# Mutating a nanobody against a GNAT acetyltransferase

The target was a GNAT family acetyltransferase from Mobiluncus.

Target sequence: MLRDGVIADAVCLEGAERECFGADAWEREAVASLLVHPDVSVRLSFSESGDLAAWAVWGLGEMSVPLRDLPPADRNQAIPTEARGDRLIRVLSLATRPNWQRKGYATQLLTDGLRRGRDWGYVGAVLEVRSGNKAAQSLYISQGFQVRAQLPFWFQNPAENGLIMVKMFF

Starting nanobody, numbered sequentially along the chain: EVQLVESGGGLVQPGRSLTLSCAASGFTSKINGMGWYRQAPGKQRELVAAIGGDKTEYADSVKGRFTISRDNAKNSIYLQMNSLRPEDTALYYCAAQVELELFKEYYWGQGTQVTVSS

This is the structural model for those sequences.
Amino acid sequence: MLRDGVIADAVCLEGAERECFGADAWEREAVASLLVHPDVSVRLSFSESGDLAAWAVWGLGEMSVPLRDLPPADRNQAIPTEARGDRLIRVLSLATRPNWQRKGYATQLLTDGLRRGRDWGYVGAVLEVRSGNKAAQSLYISQGFQVRAQLPFWFQNPAENGLIMVKMFF
Amino acid sequence: EVQLVESGGGLVQPGRSLTLSCAASGFTSKINGMGWYRQAPGKQRELVAAIGGDKTEYADSVKGRFTISRDNAKNSIYLQMNSLRPEDTALYYCAAQVELELFKEYYWGQGTQVTVSS
């Protein structure tokens, strides 16, 4: 069962963030900020028993633009010409709690957000993923994302390269 | 704000060595990683070497010849460039990735010129 996250979910999400990301988890204040941000869409997925299973955080508008800080050549390689100008919805986070993994919750959330992004008029979606996270990469590839670039040590704890992946809707 | 100052560039003969230095100042506590990029005339800027945590990455064209290192006490990184070739001629930039609340941002130095020529 999917629903929008609300500010009352911040405590639960902080706990789930720490479970999934440890030292890289967003703190309570950051989670609360995202839940009320006008350019952010937080979606929660619950098990049949009512347990929080997974969540996704989507960046819209100004929050959708990755890579403004990159050299123009790297940005041009990563972002297709037809998608420039903030036309990609961005996956800021997508996580499934360990006990609920490999049961389709991440796919459900990803499919939901891609559909909503298209309905909102975006021309595609973009994300960054650890180069060693082959399971997530396979999920994104199955949903039509393609690797466009690699960013050295984009992720920390441990330090690891990131891959920029893009899906075009049309 | 993070400021990066490169030094150590110059004119050298093929086969010789240079060491580049980059010192970071300002808001340095949020630097996740640092690295060296280079841009030759008429070409796009490319990664040369990067260091994050205890790990390093190198462009294929410089593996075995260049070594990146870090001195955390001085907030500095170095690029030891050995067996220099004419194709290593470029403006070399230091970069630092900074973790902001919701975004990551790269800061750049002004660059230091390396010219490898007879």
């Amino acid at each position: 069962m999917l629903r929008d996250g609300v500010i009352a979910d911040a405590v639960c999400l902080e706990g789930a963030e720490r479970e999934c990301f440890g030292a890289d988890a967003w703190e309570r204040e950051a989670v609360a900020s995202l839940l009320v941000h006008p350019d952010v869409s937080v979606r929660l997925s619950f098990s049949e028993s009512g347990d929080l299973a997974a969540w996704a955080v989507w960046g819209l508008g100004e929050m959708s633009v990755p890579l403004r800080d990159l050299p123009p050549a790297d940005r041009n390689q990563a972002i297709p010409t037809e998608a420039r100008g903030d036309r990609l919805i961005r996956v800021l986070s997508l996580a499934t709690r360990p006990n609920w993994q490999r049961k389709g919750y991440a796919t459900q959330l990803l499919t939901d957000g891609l559909r909503r992004g298209r309905d909102w008029g975006y021309v595609g979606a973009v994300l960054e993923v650890r180069s060693g996270n082959k399971a997530a990469q396979s999920l994104y590839i199955s949903q039509g994302f393609q690797v466009r670039a690699q960013l050295p040590f984009w992720f920390q704890n441990p330090a690891e390269n990131g891959l920029i992946m893009v899906k075009m809707f049309f | 704000e993070v400021q990066l100052v490169e030094s150590g560039g110059g004119l050298v003969q093929p086969g010789r060595s240079l060491t580049l230095s980059c010192a970071a100042s300002g808001f340095t506590s949020k630097i996740n990683g640092m690295g060296w990029y280079r841009q030759a005339p008429g070409k796009q800027r490319e990664l040369v070497a990067a260091i994050g945590g205890d790990k390093t990455e190198y462009a294929d064209s410089v593996k075995g010849r260049f070594t990146i290192s870090r001195d955390n006490a001085k907030n500095s990184i170095y690029l030891q460039m050995n067996s220099l070739r004419p194709e290593d001629t470029a403006l070399y930039y230091c970069a630092a990735q900074v973790e902001l609340e919701l975004f990551k941002e790269y800061y750049w130095g002004q660059g230091t010129q390396v010219t490898v020529s007879s």

All structures and binding outcomes described here were computed, and none was measured.

1. The first step was G52R/F103Y. The binder's Gly52, in CDR2, had only grazed target Phe153 and Ala159, while Phe103, in CDR3, lay against target Met63. Predicted affinity rose, and the variant became the incumbent, the best design so far. Arg52 packed against Phe153 and hydrogen-bonded to its backbone, and Tyr103 reached target Leu92 as well as Met63. Either mutation could have supplied the gain.

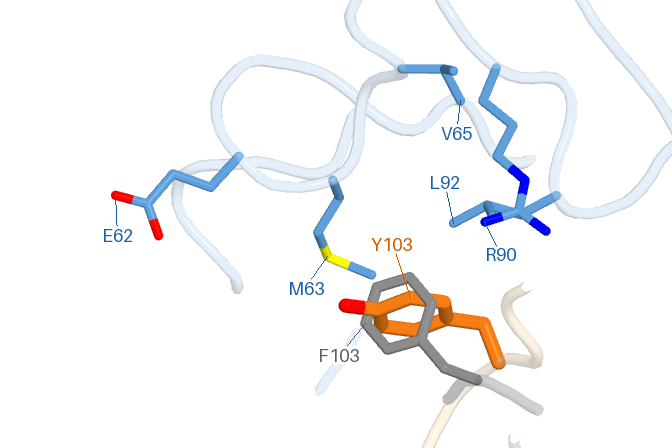
F103Y beside target Met63, Arg90 and Leu92, with the old side chain gray, the new one orange and target residues blue. Each close-up shows one of several predicted models, with close polar atoms joined by dashes; the text goes by what most predictions agree on, which may be fewer bonds.

2. K104F replaced a CDR3 lysine that lay along target Trp154 and hydrogen-bonded to its backbone. The modelled interaction got weaker. Phenylalanine kept the packing and a main-chain bond to target Arg90, but its ring could not make the bond to Trp154, which probably explained the loss.

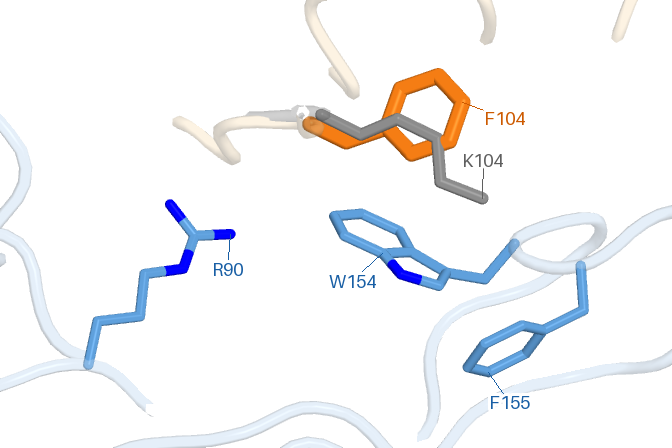
K104F with target Arg90, Trp154 and Phe155.

3. K104W/Y106I changed the same lysine along with CDR3 Tyr106, which hydrogen-bonded to target Glu128 and touched Leu151, Trp154 and Ile164. The variant came out far behind in the prediction. It could not be placed reliably on the target, so its contacts were unknown and neither mutation could be singled out.

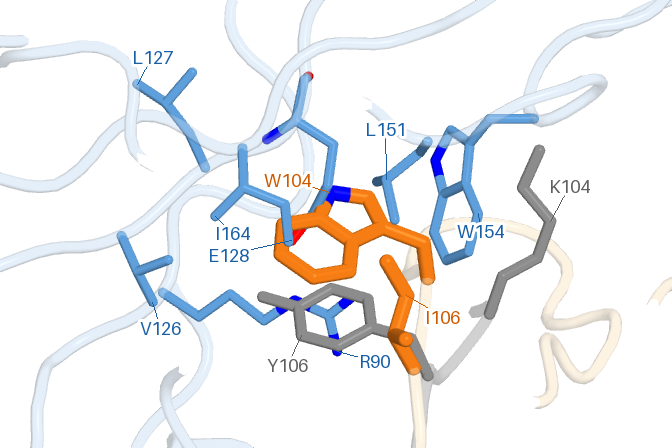
K104W/Y106I laid onto the incumbent's pose, near target Arg90, Glu128, Leu151 and Trp154.

4. K104I put a branched aliphatic side chain where the lysine met target Trp154. Predicted affinity fell. Ile104 still touched the tryptophan but made no bond to its backbone, and binder Glu105 lost its salt bridge to target Arg90. As with phenylalanine, hydrophobic contact alone seemed a poor substitute for lysine.

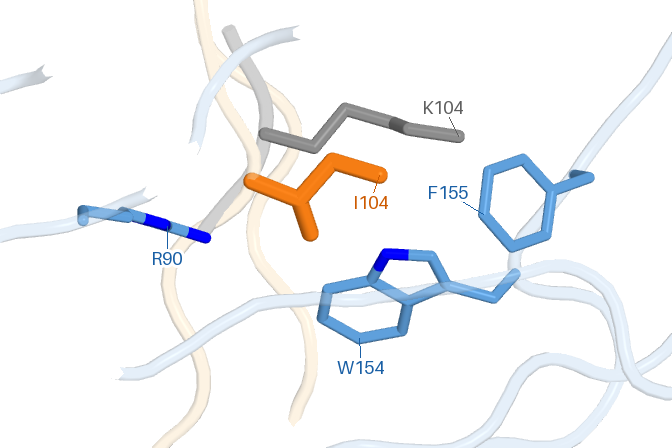
K104I beside target Arg90, Trp154 and Phe155.

5. R52T/Y106H altered the arginine bonded to target Phe153 and the tyrosine bonded to target Glu128. The prediction was about level, and the incumbent stayed. Thr52 touched Phe153 without the hydrogen bond, while His106 reproduced the tyrosine's contacts. The arginine's bond therefore appeared dispensable, although new framework contacts may have compensated.

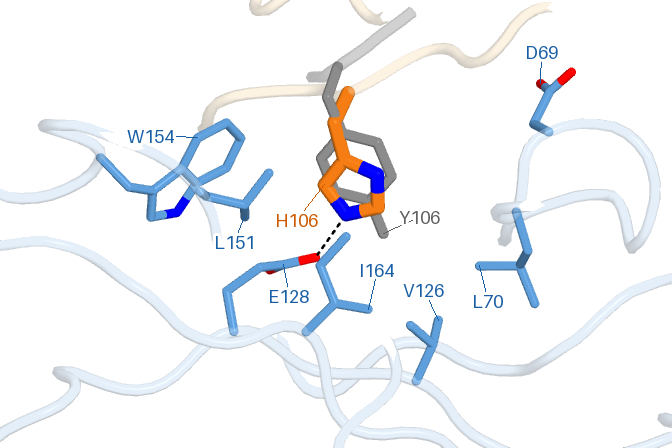
Y106H among target Glu128, Leu151, Trp154 and Ile164.

6. E57K reversed the charge of a CDR2 residue that rested on target Phe153 and hydrogen-bonded to Asn161. This variant came out behind in the prediction. Lys57 touched both residues but lost the bond, suggesting that the site preferred a side chain able to accept a hydrogen bond.

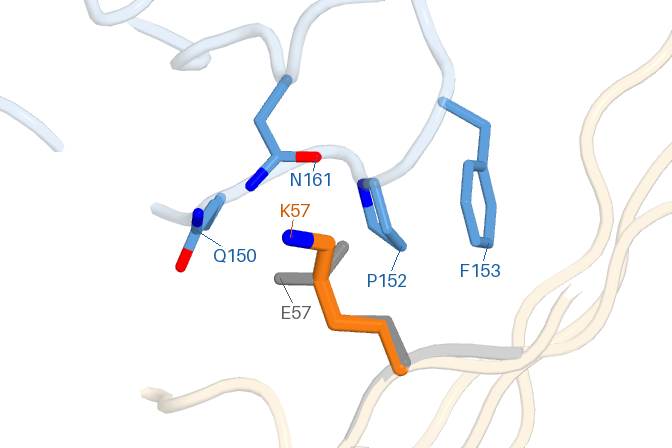
E57K near target Pro152, Phe153 and Asn161.

7. K55M/K104I exchanged two binder lysines, one in CDR2 against target Phe153 and the other against target Trp154. The modelled interaction weakened. Met55 preserved its packing, whereas Ile104 again lacked the bond to Trp154. Since K104I had lost ground alone, it may have accounted for this result too.

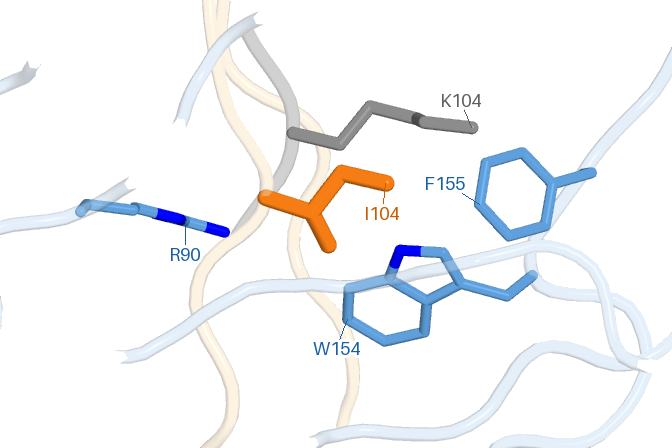
K104I, from the double mutant, with target Arg90, Trp154 and Phe155.

8. L102R changed a CDR3 leucine that sat against the target's helical Ala30 and Leu34, with its main chain bonded to target Trp26. Predicted affinity dropped. Arg102 found no lasting contact, probably because a charged group was ill suited to this nonpolar patch.

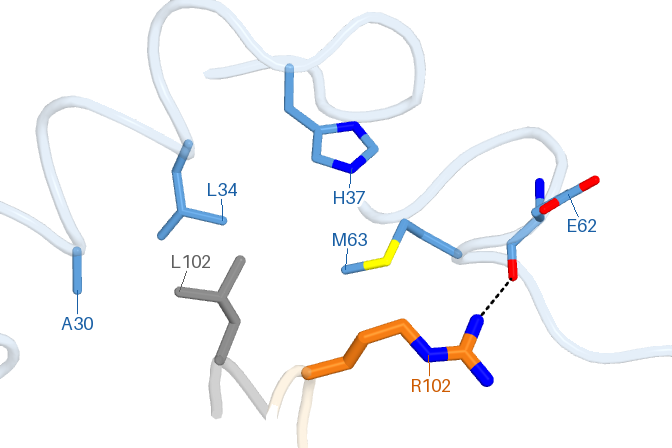
L102R near target Ala30, Leu34 and Met63.

9. E57Q/L102F replaced the glutamate bonded to target Asn161 and the leucine on target Ala30 and Leu34. The pair came out ahead in the prediction and became the incumbent. Gln57 kept the hydrogen bond without the charge. Phe102 gave up the main-chain bond to target Trp26 but extended to Met63. Both the neutral amide and the broader nonpolar surface were plausible contributors.

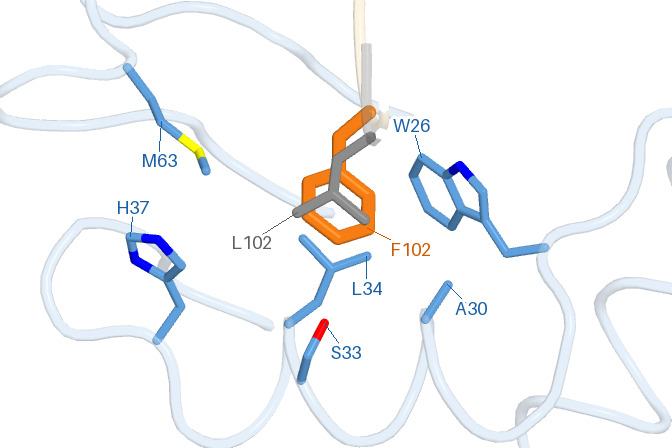
L102F among target Trp26, Ala30, Leu34 and Met63.

10. Q57E/F102P restored glutamate beside target Asn161 and put proline in place of the ring spanning target Ala30, Leu34 and Met63. Predicted affinity fell sharply. Pro102 touched target Trp26 and Leu34 but neither Ala30 nor Met63, and binder Tyr103 lost its packing against target Arg90 and Leu92. Glu57 had served in the previous incumbent, so proline was the likelier cause, perhaps by constraining the loop.

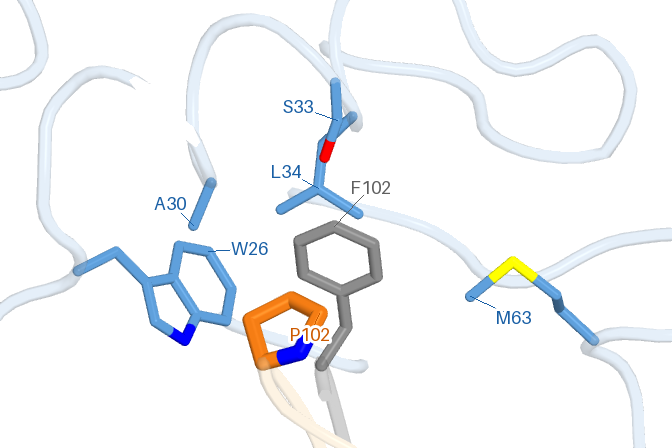
F102P with target Trp26, Ala30, Leu34 and Met63.

11. R52L/F102L substituted leucine for the arginine on target Phe153 and Gln156 and for the phenylalanine on the target helix. The modelled interaction hardly changed, and the incumbent was retained. Leu52 kept only the packing against Phe153, while Leu102 traded contact with target Met63 for the main-chain bond to Trp26. Position 102 apparently did not require an aromatic ring.

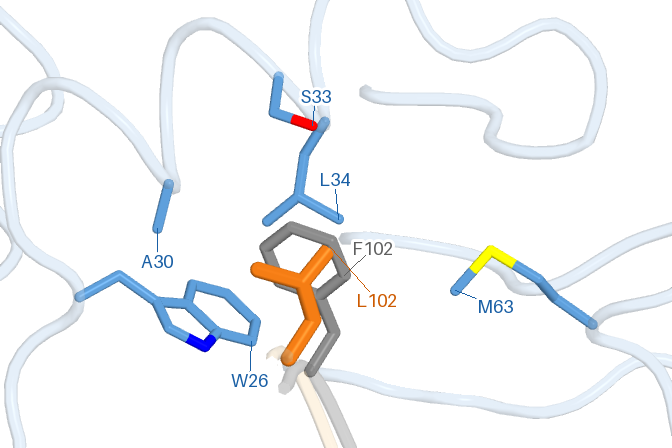
F102L beside target Trp26, Ala30, Leu34 and Met63.

12. Y106F removed the hydroxyl from a tyrosine that, in this incumbent, lay against target Leu151 and Trp154 with no bond to Glu128. Predicted affinity held roughly steady, and the mutation was not kept. Phe106 made the same contacts, implying that the hydroxyl added little.

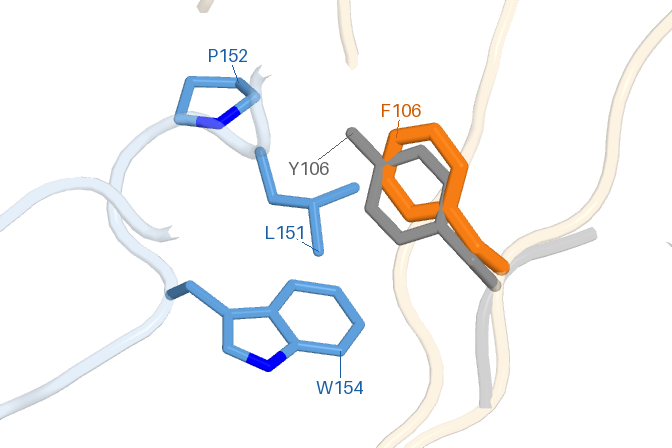
Y106F with target Leu151, Pro152 and Trp154.

13. G33T added a side chain at a CDR1 position that had no consistent contact with the target. The modelled interaction got stronger, making this variant the incumbent. Thr33 settled against target Pro152 and Phe153, probably filling space that glycine had left empty. The gain came even though binder Arg52 lost its bond to Phe153 and binder Glu105 its salt bridge.

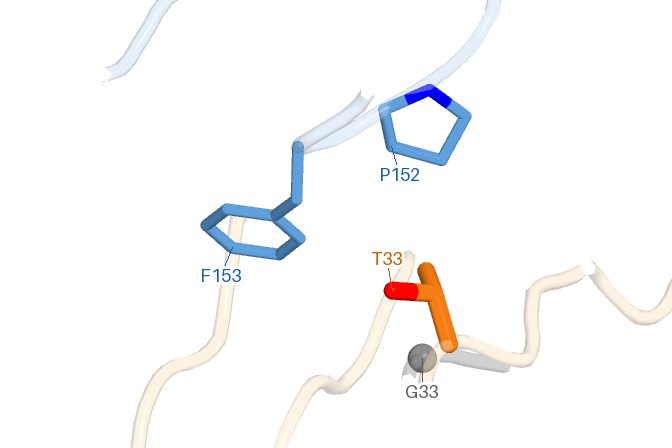
G33T beside target Pro152 and Phe153.

14. K55L/Y107W changed the lysine on target Phe153 and a CDR3 tyrosine with no persistent target contact. The variant came out about even in the prediction and was set aside. Leu55 still touched Phe153 and Trp107 gained no partner, consistent with an essentially unaltered interface.

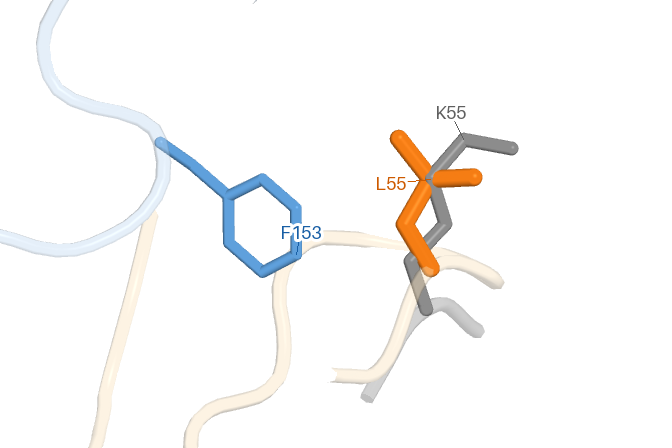
K55L next to target Phe153.

15. Y106L replaced the tyrosine, which in the current model again bonded to target Glu128 and touched Leu151, Trp154 and Ile164. Predicted affinity rose, and the mutation was carried forward. Leu106 retained only Leu151, so its own contacts did not explain the gain. Framework Gln39 gained bonds to target Pro72 and Arg75 while framework Arg45 lost bonds to the target backbone, so the smaller residue may have let the binder seat differently.

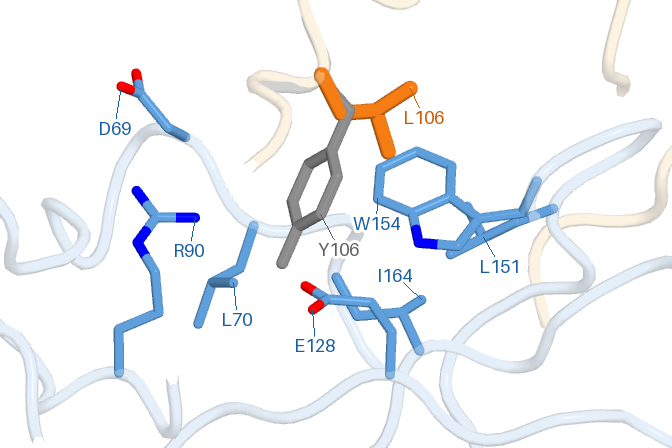
Y106L among target Glu128, Leu151, Trp154 and Ile164.

16. T33L/Y103E changed the threonine on target Phe153 and the tyrosine spanning target Met63, Arg90 and Leu92. The modelled interaction became much weaker. Leu33 touched target Pro152, Phe153 and Trp154, whereas Glu103 kept only Arg90. Exchanging an aromatic ring for a charge beside nonpolar residues was a likely cost, though crowding by Leu33 could not be excluded.

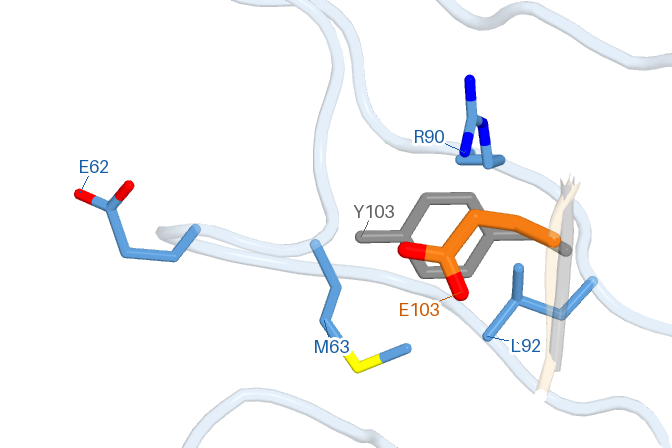
Y103E near target Glu62, Met63, Arg90 and Leu92.

17. F102Y added a hydroxyl to the ring that now rested on target Trp26, Ala30 and Leu34. Predicted affinity was little changed, and the incumbent stood. Tyr102 kept Ala30 and Leu34 and exchanged Trp26 for target Met63, suggesting that either ring covered the patch adequately.

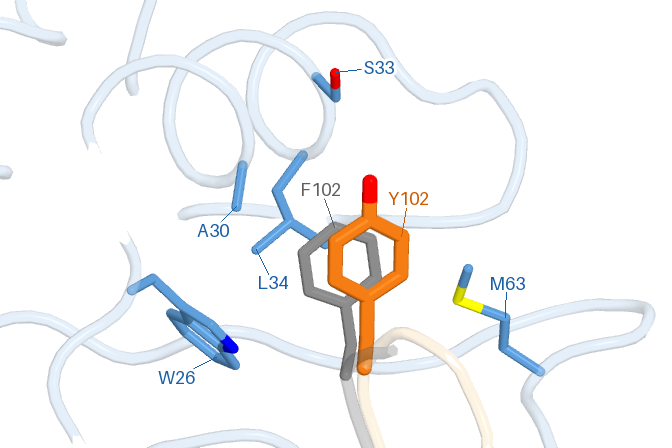
F102Y with target Trp26, Ala30, Leu34 and Met63.

The best design overall was the incumbent from step 15. It carried G33T/G52R/E57Q/L102F/F103Y/Y106L and came out far ahead of the start in the prediction, with a confidently modelled interface.

Final sequence: EVQLVESGGGLVQPGRSLTLSCAASGFTSKINTMGWYRQAPGKQRELVAAIRGDKTQYADSVKGRFTISRDNAKNSIYLQMNSLRPEDTALYYCAAQVELEFYKELYWGQGTQVTVSS

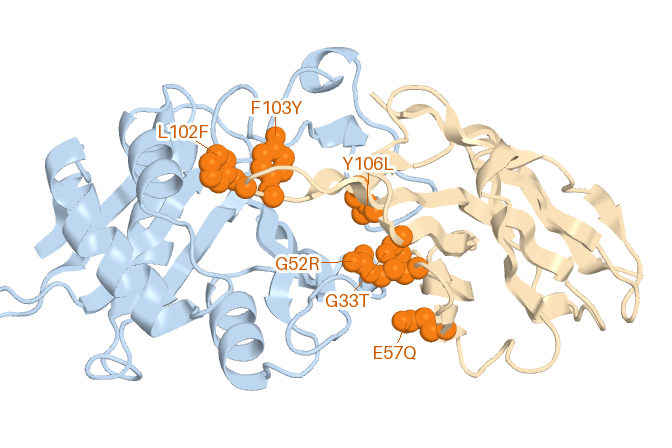
The final complex, with the target pale blue, the binder pale orange and the side chains that differ from the start as orange spheres.

Against this target, the predictions favored a binder that closely surrounded the loop formed by Pro152, Phe153 and Trp154. On the binder, this meant threonine rather than glycine at 33, a hydrogen-bond acceptor such as glutamine at 57 facing target Asn161, and lysine at 104 to both touch Trp154 and bond to its backbone. They also favored leucine or an aromatic ring at 102 against target Ala30 and Leu34, an aromatic residue at 103 against target Met63, and leucine over tyrosine at 106 beside target Leu151. Framework residues, including Tyr37, Gln39, Leu47 and Trp108, extended the interface, while positions 52, 55 and 107 appeared more tolerant.

The predictions disfavored hydrophobic replacements for Lys104 and a positive charge at 57 or 102. Proline at 102 and glutamate at 103 also looked worth avoiding, though each was seen only alongside another mutation.